The target was an ABC transporter substrate-binding protein from Gammaproteobacteria: DAGQRLSTRFREGMRRLAERYRRDKPLKVFYQVWDRPLYTIGGRQVISDALRVCGAENLFGDLPQPAPQVSVEAVLARDPAVIVAGSHAQLELWRQWPALAATRRGQLYRIEDKNLERPSFAMLAATEKLCRSLAGAR

The starting nanobody, numbered sequentially along its chain, was: EVQLQESGGGLVQAGGSLRLSCAASGSSSSFPLMGWYRQAPGKQREVVAVILSSDRRLYVDSVKGRFTISRDNAKNTVYLQMNSLKPEDTAVYYCNVLSASALSGPEWGKGTLVTVSS

The two are predicted to dock like this:
Amino acid sequence: DAGQRLSTRFREGMRRLAERYRRDKPLKVFYQVWDRPLYTIGGRQVISDALRVCGAENLFGDLPQPAPQVSVEAVLARDPAVIVAGSHAQLELWRQWPALAATRRGQLYRIEDKNLERPSFAMLAATEKLCRSLAGAR
Amino acid sequence: EVQLQESGGGLVQAGGSLRLSCAASGSSSSFPLMGWYRQAPGKQREVVAVILSSDRRLYVDSVKGRFTISRDNAKNTVYLQMNSLKPEDTAVYYCNVLSASALSGPEWGKGTLVTVSS
């Protein structure tokens, strides 16, 4: 069955990425969907799965909503190692906090890939691209 | 519900110092973040500094080197030591706290006025 073979290849591909990008301590990532108001992804969103495969962890993975609104203070309190947004403009607000771990280490990344937002075979390639983007972060 | 008590504001000459304090009490005993903001006449409220429960301190560039934030976790109290004060520092200073259960925003104090005369 072509559908079962494609599903098997997807699962195997994701497993290989998880092994390749495994970390002793998960990289704490704030995934910023929008800046005014500040939105992120919850733990059940498929992007959270992609982060996990890349040795990372959704900063707000404890939230059940798909796109919860959070405050700047909530992000500061959780002190992410990496912040990801779809544009450089959306990342500018974090530069005013030079002691924030993500800012101090220059780990404010522009990553835009619509294939991370839906479960599909294209998500495997998008996940690998995400993993490469995060690979040098500490 | 969290209640905030600010103190330490007042009138001071330029070049002088003030120490603000803000005690948090109420139903929450844990505050991952405490902070100080200020609002000058006719301006929007702006962040000054925040301090995490781990004692990590985050400042905006405009106050770094002059202001020091600190906290006493046993008293749930946050402090702002303000040195080398300038007339431009004149504002109502607000403390805030983020309780562990709140994600949408912090709780705010009523504010304390700091006036810096030249």

All the structures and binding effects described here were predicted by computation, and none was measured.

We began with R56Y, in the nanobody's CDR2. The arginine formed a salt bridge with target D79 and a hydrogen bond to the backbone of target A99, though it also lay near the target's positively charged R104. With R56Y, affinity was predicted to fall sharply. No reliable binding pose emerged, probably because a neutral ring could not replace the charge pairing with D79.

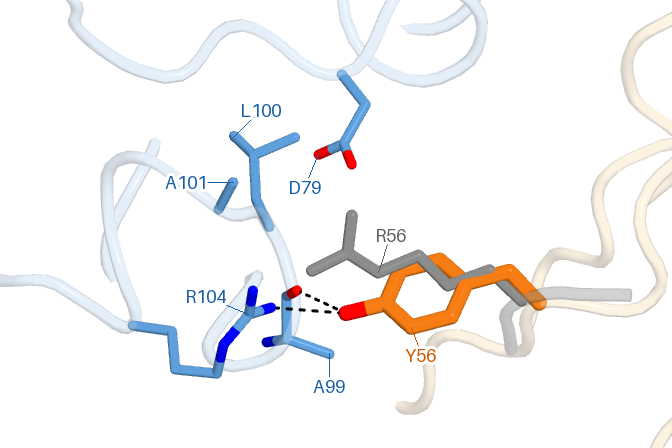
R56Y near target D79, A99 and R104, with the old side chain gray, the new one orange and target residues blue. Each close-up shows one of several predicted models, with close polar atoms joined by dashes; the text goes by what most predictions agree on, which may be fewer bonds.

Next came L58M, also in CDR2, where the leucine rested against target W97 and A99. As far as predicted binding went, L58M was beneficial, and it became the running best. Methionine kept those contacts and also reached target L100. Its longer, more flexible side chain seemed to fit this hydrophobic loop more fully.

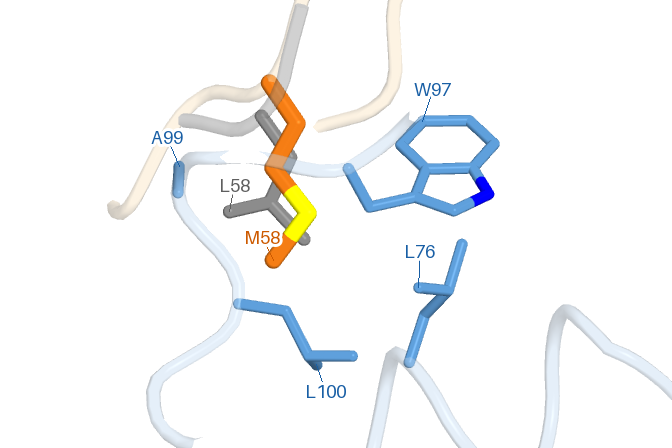
L58M with target L76, W97, A99 and L100.

On that background we tried R56F/S104N. The arginine still paired with target D79, while the serine, in CDR3, only grazed target S71. This variant's predicted affinity sank far below the running best, and the complex could not be modelled with confidence. The substitutions were not separated, but the resemblance to R56Y pointed to the lost salt bridge.

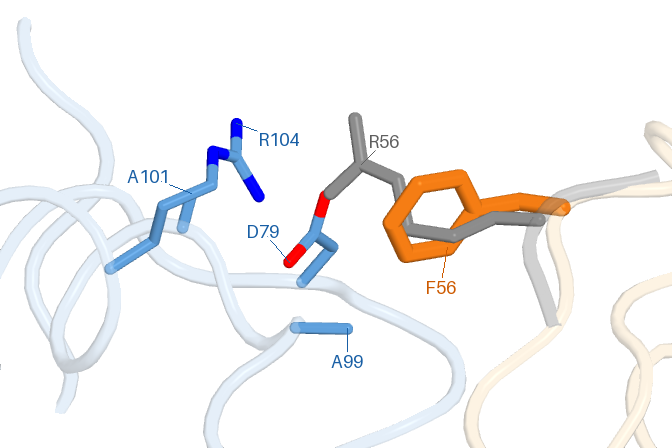
R56F with target D79, A99, A101 and R104.

P106K replaced a CDR3 proline that lay against target E73. In this variant, predicted recognition of the target was poorer than in the running best. A lysine near a glutamate might have offered a salt bridge, but it found no lasting partner. New contacts elsewhere, including nanobody V50 and M58 with target L76, did not compensate. The proline's compact ring probably supplied a fit that the long chain could not.

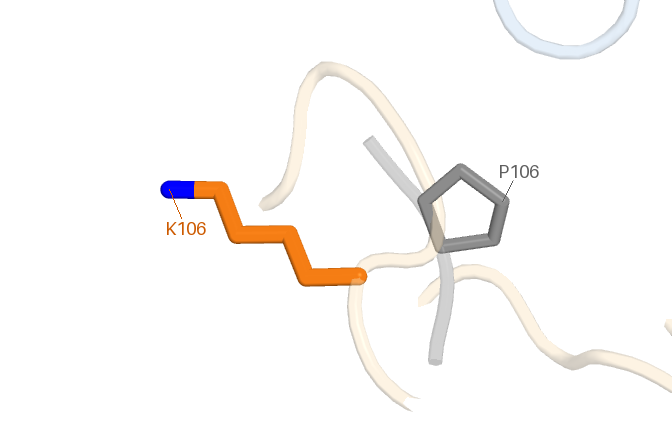
P106K, with the old binder laid onto the new pose and no target residue close enough to draw.

The candidate R56K/L103W changed both the partner of target D79 and a CDR3 leucine that touched target L63 and hydrogen-bonded to target S71 through its backbone. With this pair, affinity was expected to increase, and it became the running best. Lysine kept the salt bridge, lay snugly against target D79 and A99, and hydrogen-bonded to the A99 backbone. Tryptophan retained the L63 contact and the backbone-to-backbone bond with S71. The lysine's closer fit was a plausible explanation, though neither substitution was tested alone.

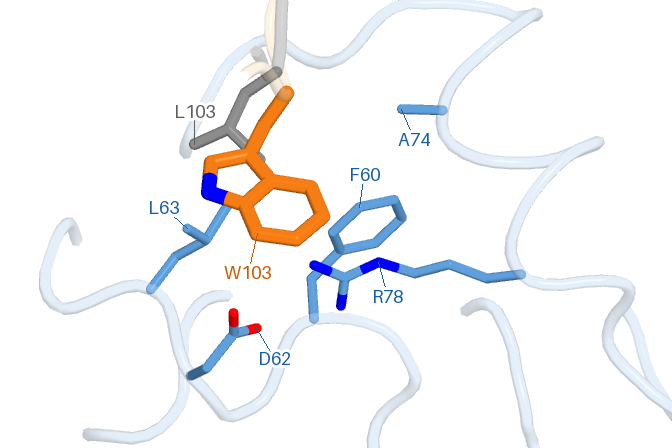
L103W with target F60, L63, A74 and R78.

Then came K56F/S104H, replacing that lysine at target D79 and A99, along with the serine that skimmed target Q69, V70 and S71. For predicted binding, the combination was strongly detrimental. Phenylalanine still touched A99 but lost the salt bridge and the hydrogen bond, while histidine stayed as peripheral as serine. Nanobody M58 also lost target L100. Once again, the likeliest cause was leaving D79 without its positive partner.

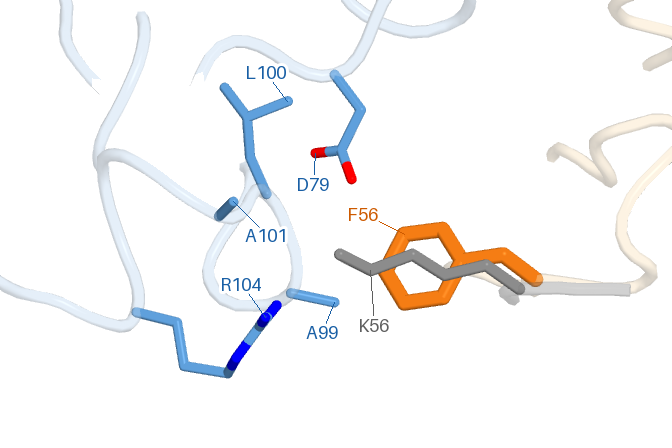
K56F with target D79, A99, L100 and R104.

In L52I/S53R/W103L, the CDR2 leucine had only brushed target L76, A77 and D79, the neighboring serine had no steady contact, and the tryptophan sat at target L63 and S71. The variant's predicted affinity rose above the running best, and we carried all three substitutions forward. Isoleucine settled against A77 and D79, arginine made no stable contact, and the restored leucine touched L63 without the S71 bond. Isoleucine's branching may have filled the space better, but its contribution was not isolated.

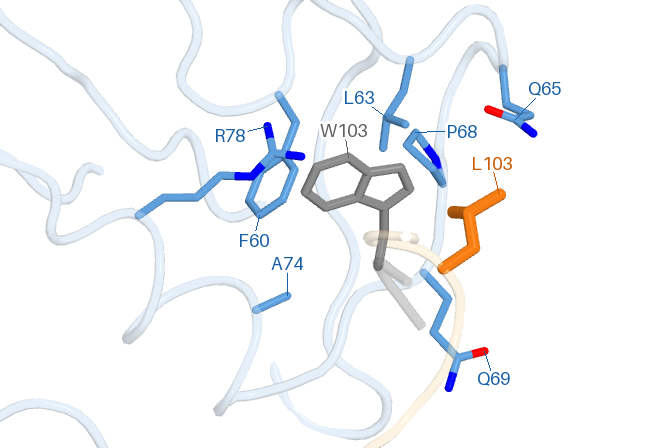
W103L with target F60, L63, Q69 and A74.

S28I/S104I exchanged two serines: one in CDR1 with no steady hold on the target, and the CDR3 serine at the edge of target S71. Here, modelled recognition was poorer than in the running best. I28 made no lasting contact, and although I104 reached target Q69, nanobody I52 lost its packing against target D79. The added bulk may have traded a useful contact for a less useful one.

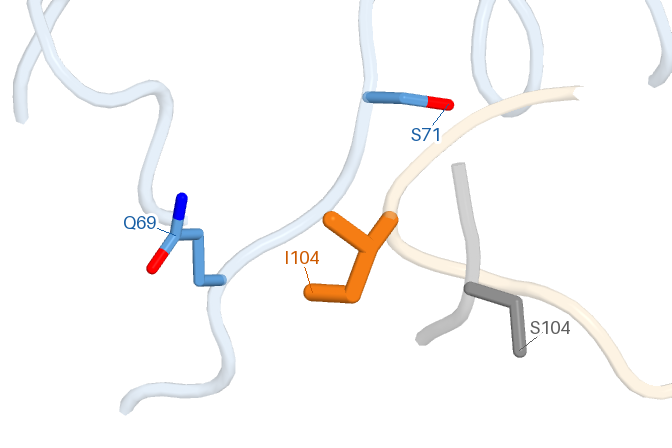
S104I with target Q69 and S71.

We then tried S28I/R53A/M58L. Neither the serine nor the arginine engaged the target steadily, whereas the methionine lay against target W97, A99 and L100. With these substitutions, affinity was predicted to decrease greatly. Leucine gained target L76 but gave up L100, nanobody I52 again lost its packing against target D79, and I28 and A53 made no steady contacts. This agreed with the earlier preference for methionine, although the other substitutions could have contributed.

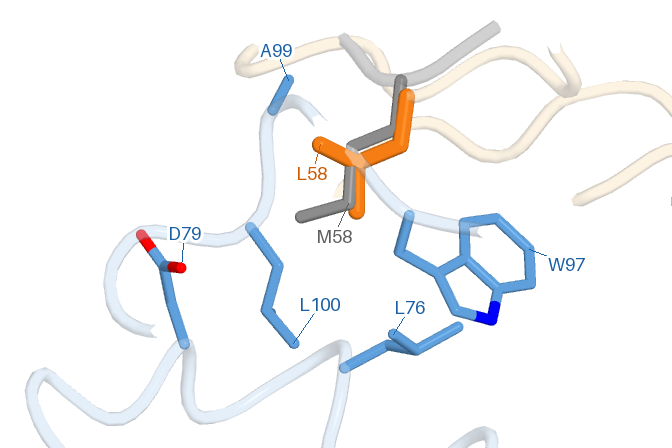
M58L with target L76, W97, A99 and L100.

L98K altered a CDR3 leucine that rested on target A74, in a helix. As far as computed binding went, it was severely detrimental, leaving no trustworthy pose. Target E73 was nearby, but the small nonpolar surface of A74 probably made a poor home for a charged group.

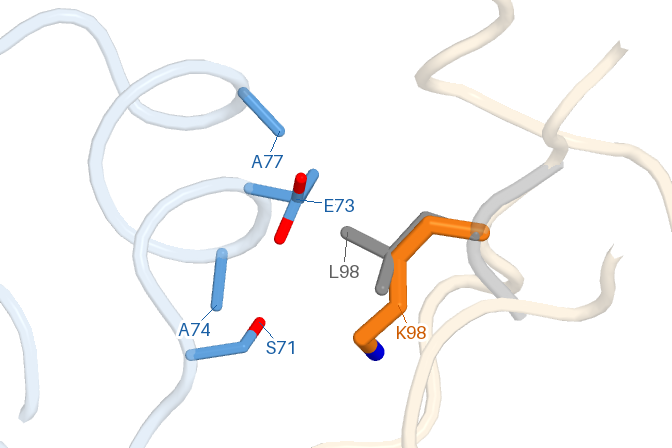
L98K laid onto the earlier design's pose, with target S71, E73, A74 and A77.

The next candidate was S54T/S104I/G105S. S54, in CDR2, had no regular target partner, and the two CDR3 residues made only glancing contact with target S71. Its predicted affinity dropped below the running best. I104 now lay against target Q69 and V70, while T54 and S105 held nothing steadily. The contacts did not explain the decline, though giving up glycine may have restricted the loop.

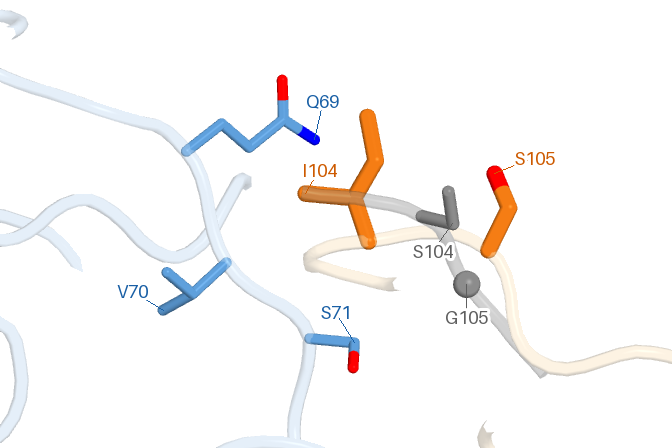
S104I/G105S with target Q69, V70 and S71.

I52W/M58L/P106M changed the isoleucine at target A77 and D79, the methionine at target W97, A99 and L100, and the proline at target E73. Predicted recognition was far poorer than in the running best, and no dependable pose was found. Tryptophan may have been too large for its place, but the other two positions had already looked sensitive, so the cause remained open.

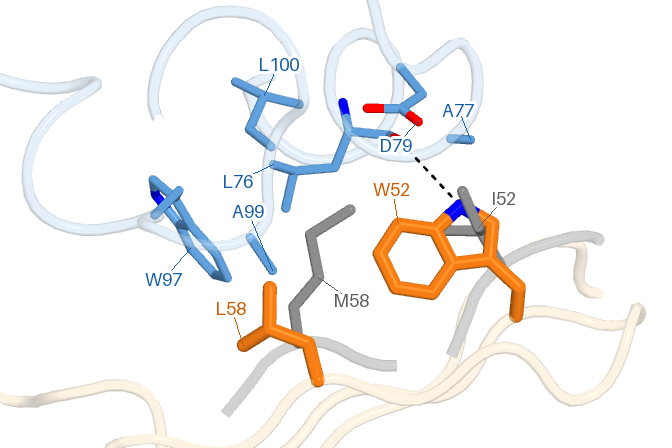
I52W/M58L with target A77, D79, W97, A99 and L100.

With L98P we returned to the leucine on target A74. Affinity was expected to decrease steeply. The pose shifted, and proline touched target E73 instead. Despite some new contacts, nanobody L33, V50 and I52 lost their packing against target L76, W97 and D79, respectively. Proline probably lacked leucine's reach and may also have distorted the backbone, so being nonpolar was not enough.

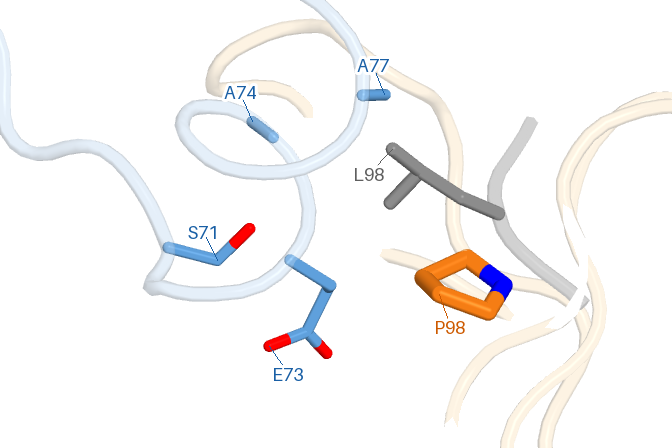
L98P with target S71, E73, A74 and A77.

L98N/L103N put polar amides in place of the CDR3 leucines touching target A74 and L63. For modelled binding, this was highly detrimental, and the nanobody could not be placed reliably. Asparagine is close to leucine in size, which suggested that hydrophobic character mattered at one or both positions.

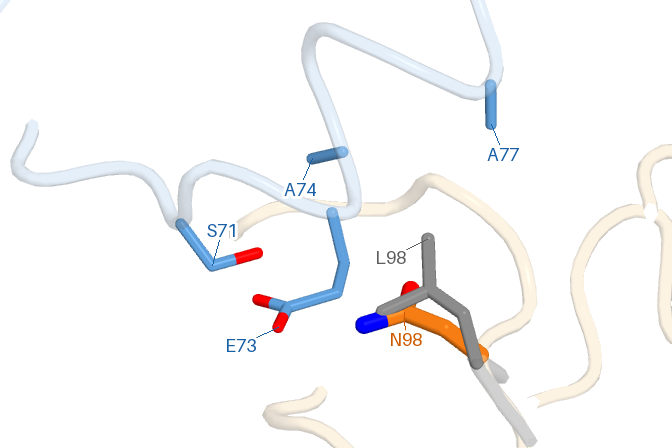
L98N with target S71, E73, A74 and A77.

A102N replaced a CDR3 alanine that lay against target F60. This variant's predicted affinity stayed roughly level with the running best, which we kept. Asparagine made no steady contact, but neighboring nanobody L103 picked up target F60 and A74, perhaps making up the difference.

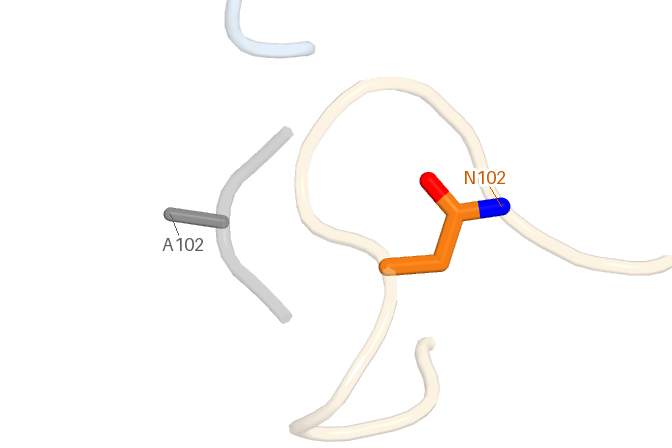
A102N, with the old binder laid onto the new pose and no target residue near enough to show.

L33N changed a CDR1 leucine that spanned target E73, L76 and A77. Predicted recognition was about equal to that of the running best, which again stayed in place. Asparagine kept only A77, and the pose shifted. Nanobody V50 and M58 gained target L76 and nanobody Y37 packed against E73, while contacts with target W97, D79 and A74 were lost. The rearrangement may have offset the missing leucine, though the contacts alone did not explain the tie.

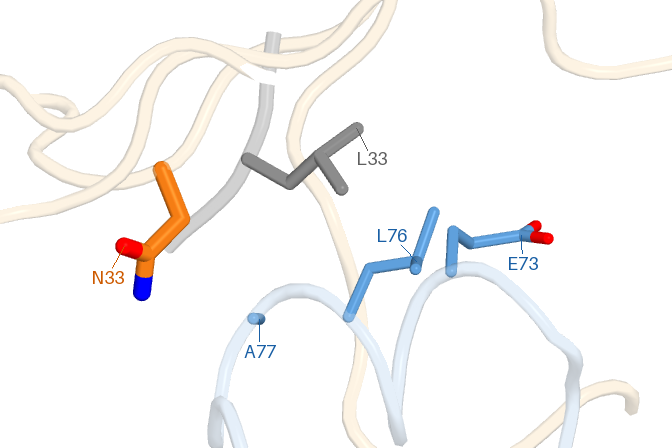
L33N with target E73, L76 and A77.

The best design overall was therefore the one reached with L52I/S53R/W103L, which differed from the start by L52I/S53R/R56K/L58M. It had a confidently modelled interface and was predicted to bind far better than the starting nanobody.

Its sequence was: EVQLQESGGGLVQAGGSLRLSCAASGSSSSFPLMGWYRQAPGKQREVVAVIIRSDKRMYVDSVKGRFTISRDNAKNTVYLQMNSLKPEDTAVYYCNVLSASALSGPEWGKGTLVTVSS

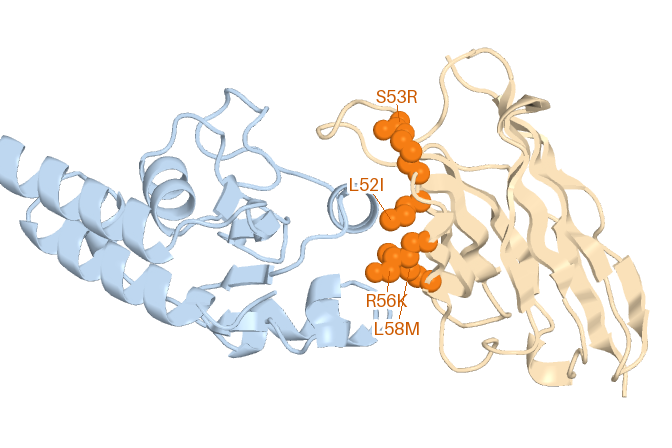
The whole final complex, with the target pale blue, the binder pale orange and the side chains that differ from the start as orange spheres.

So what did this target want? The predictions favored a positive side chain at nanobody position 56 to pair with target D79, and a flexible hydrophobic methionine at 58 to cover target W97, A99 and L100. They favored leucine at 98 against target A74 and proline at 106 against target E73. The better designs also had isoleucine at 52, beside target A77 and D79, and a hydrophobic residue at 103, either leucine or tryptophan, against target L63.

The nanobody's framework contributed too, with Y37 hydrogen-bonding to target E73 and V47 joining CDR2's V50 against target W97, although these were never varied. Positions 33 and 102 each tolerated asparagine. The predictions argued against aromatic residues at 56, against lysine, proline or probably asparagine at 98, and against lysine at 106. Every candidate that enlarged S104 also fared worse, though always alongside other substitutions, so extra contact at that edge was no guarantee of better predicted binding.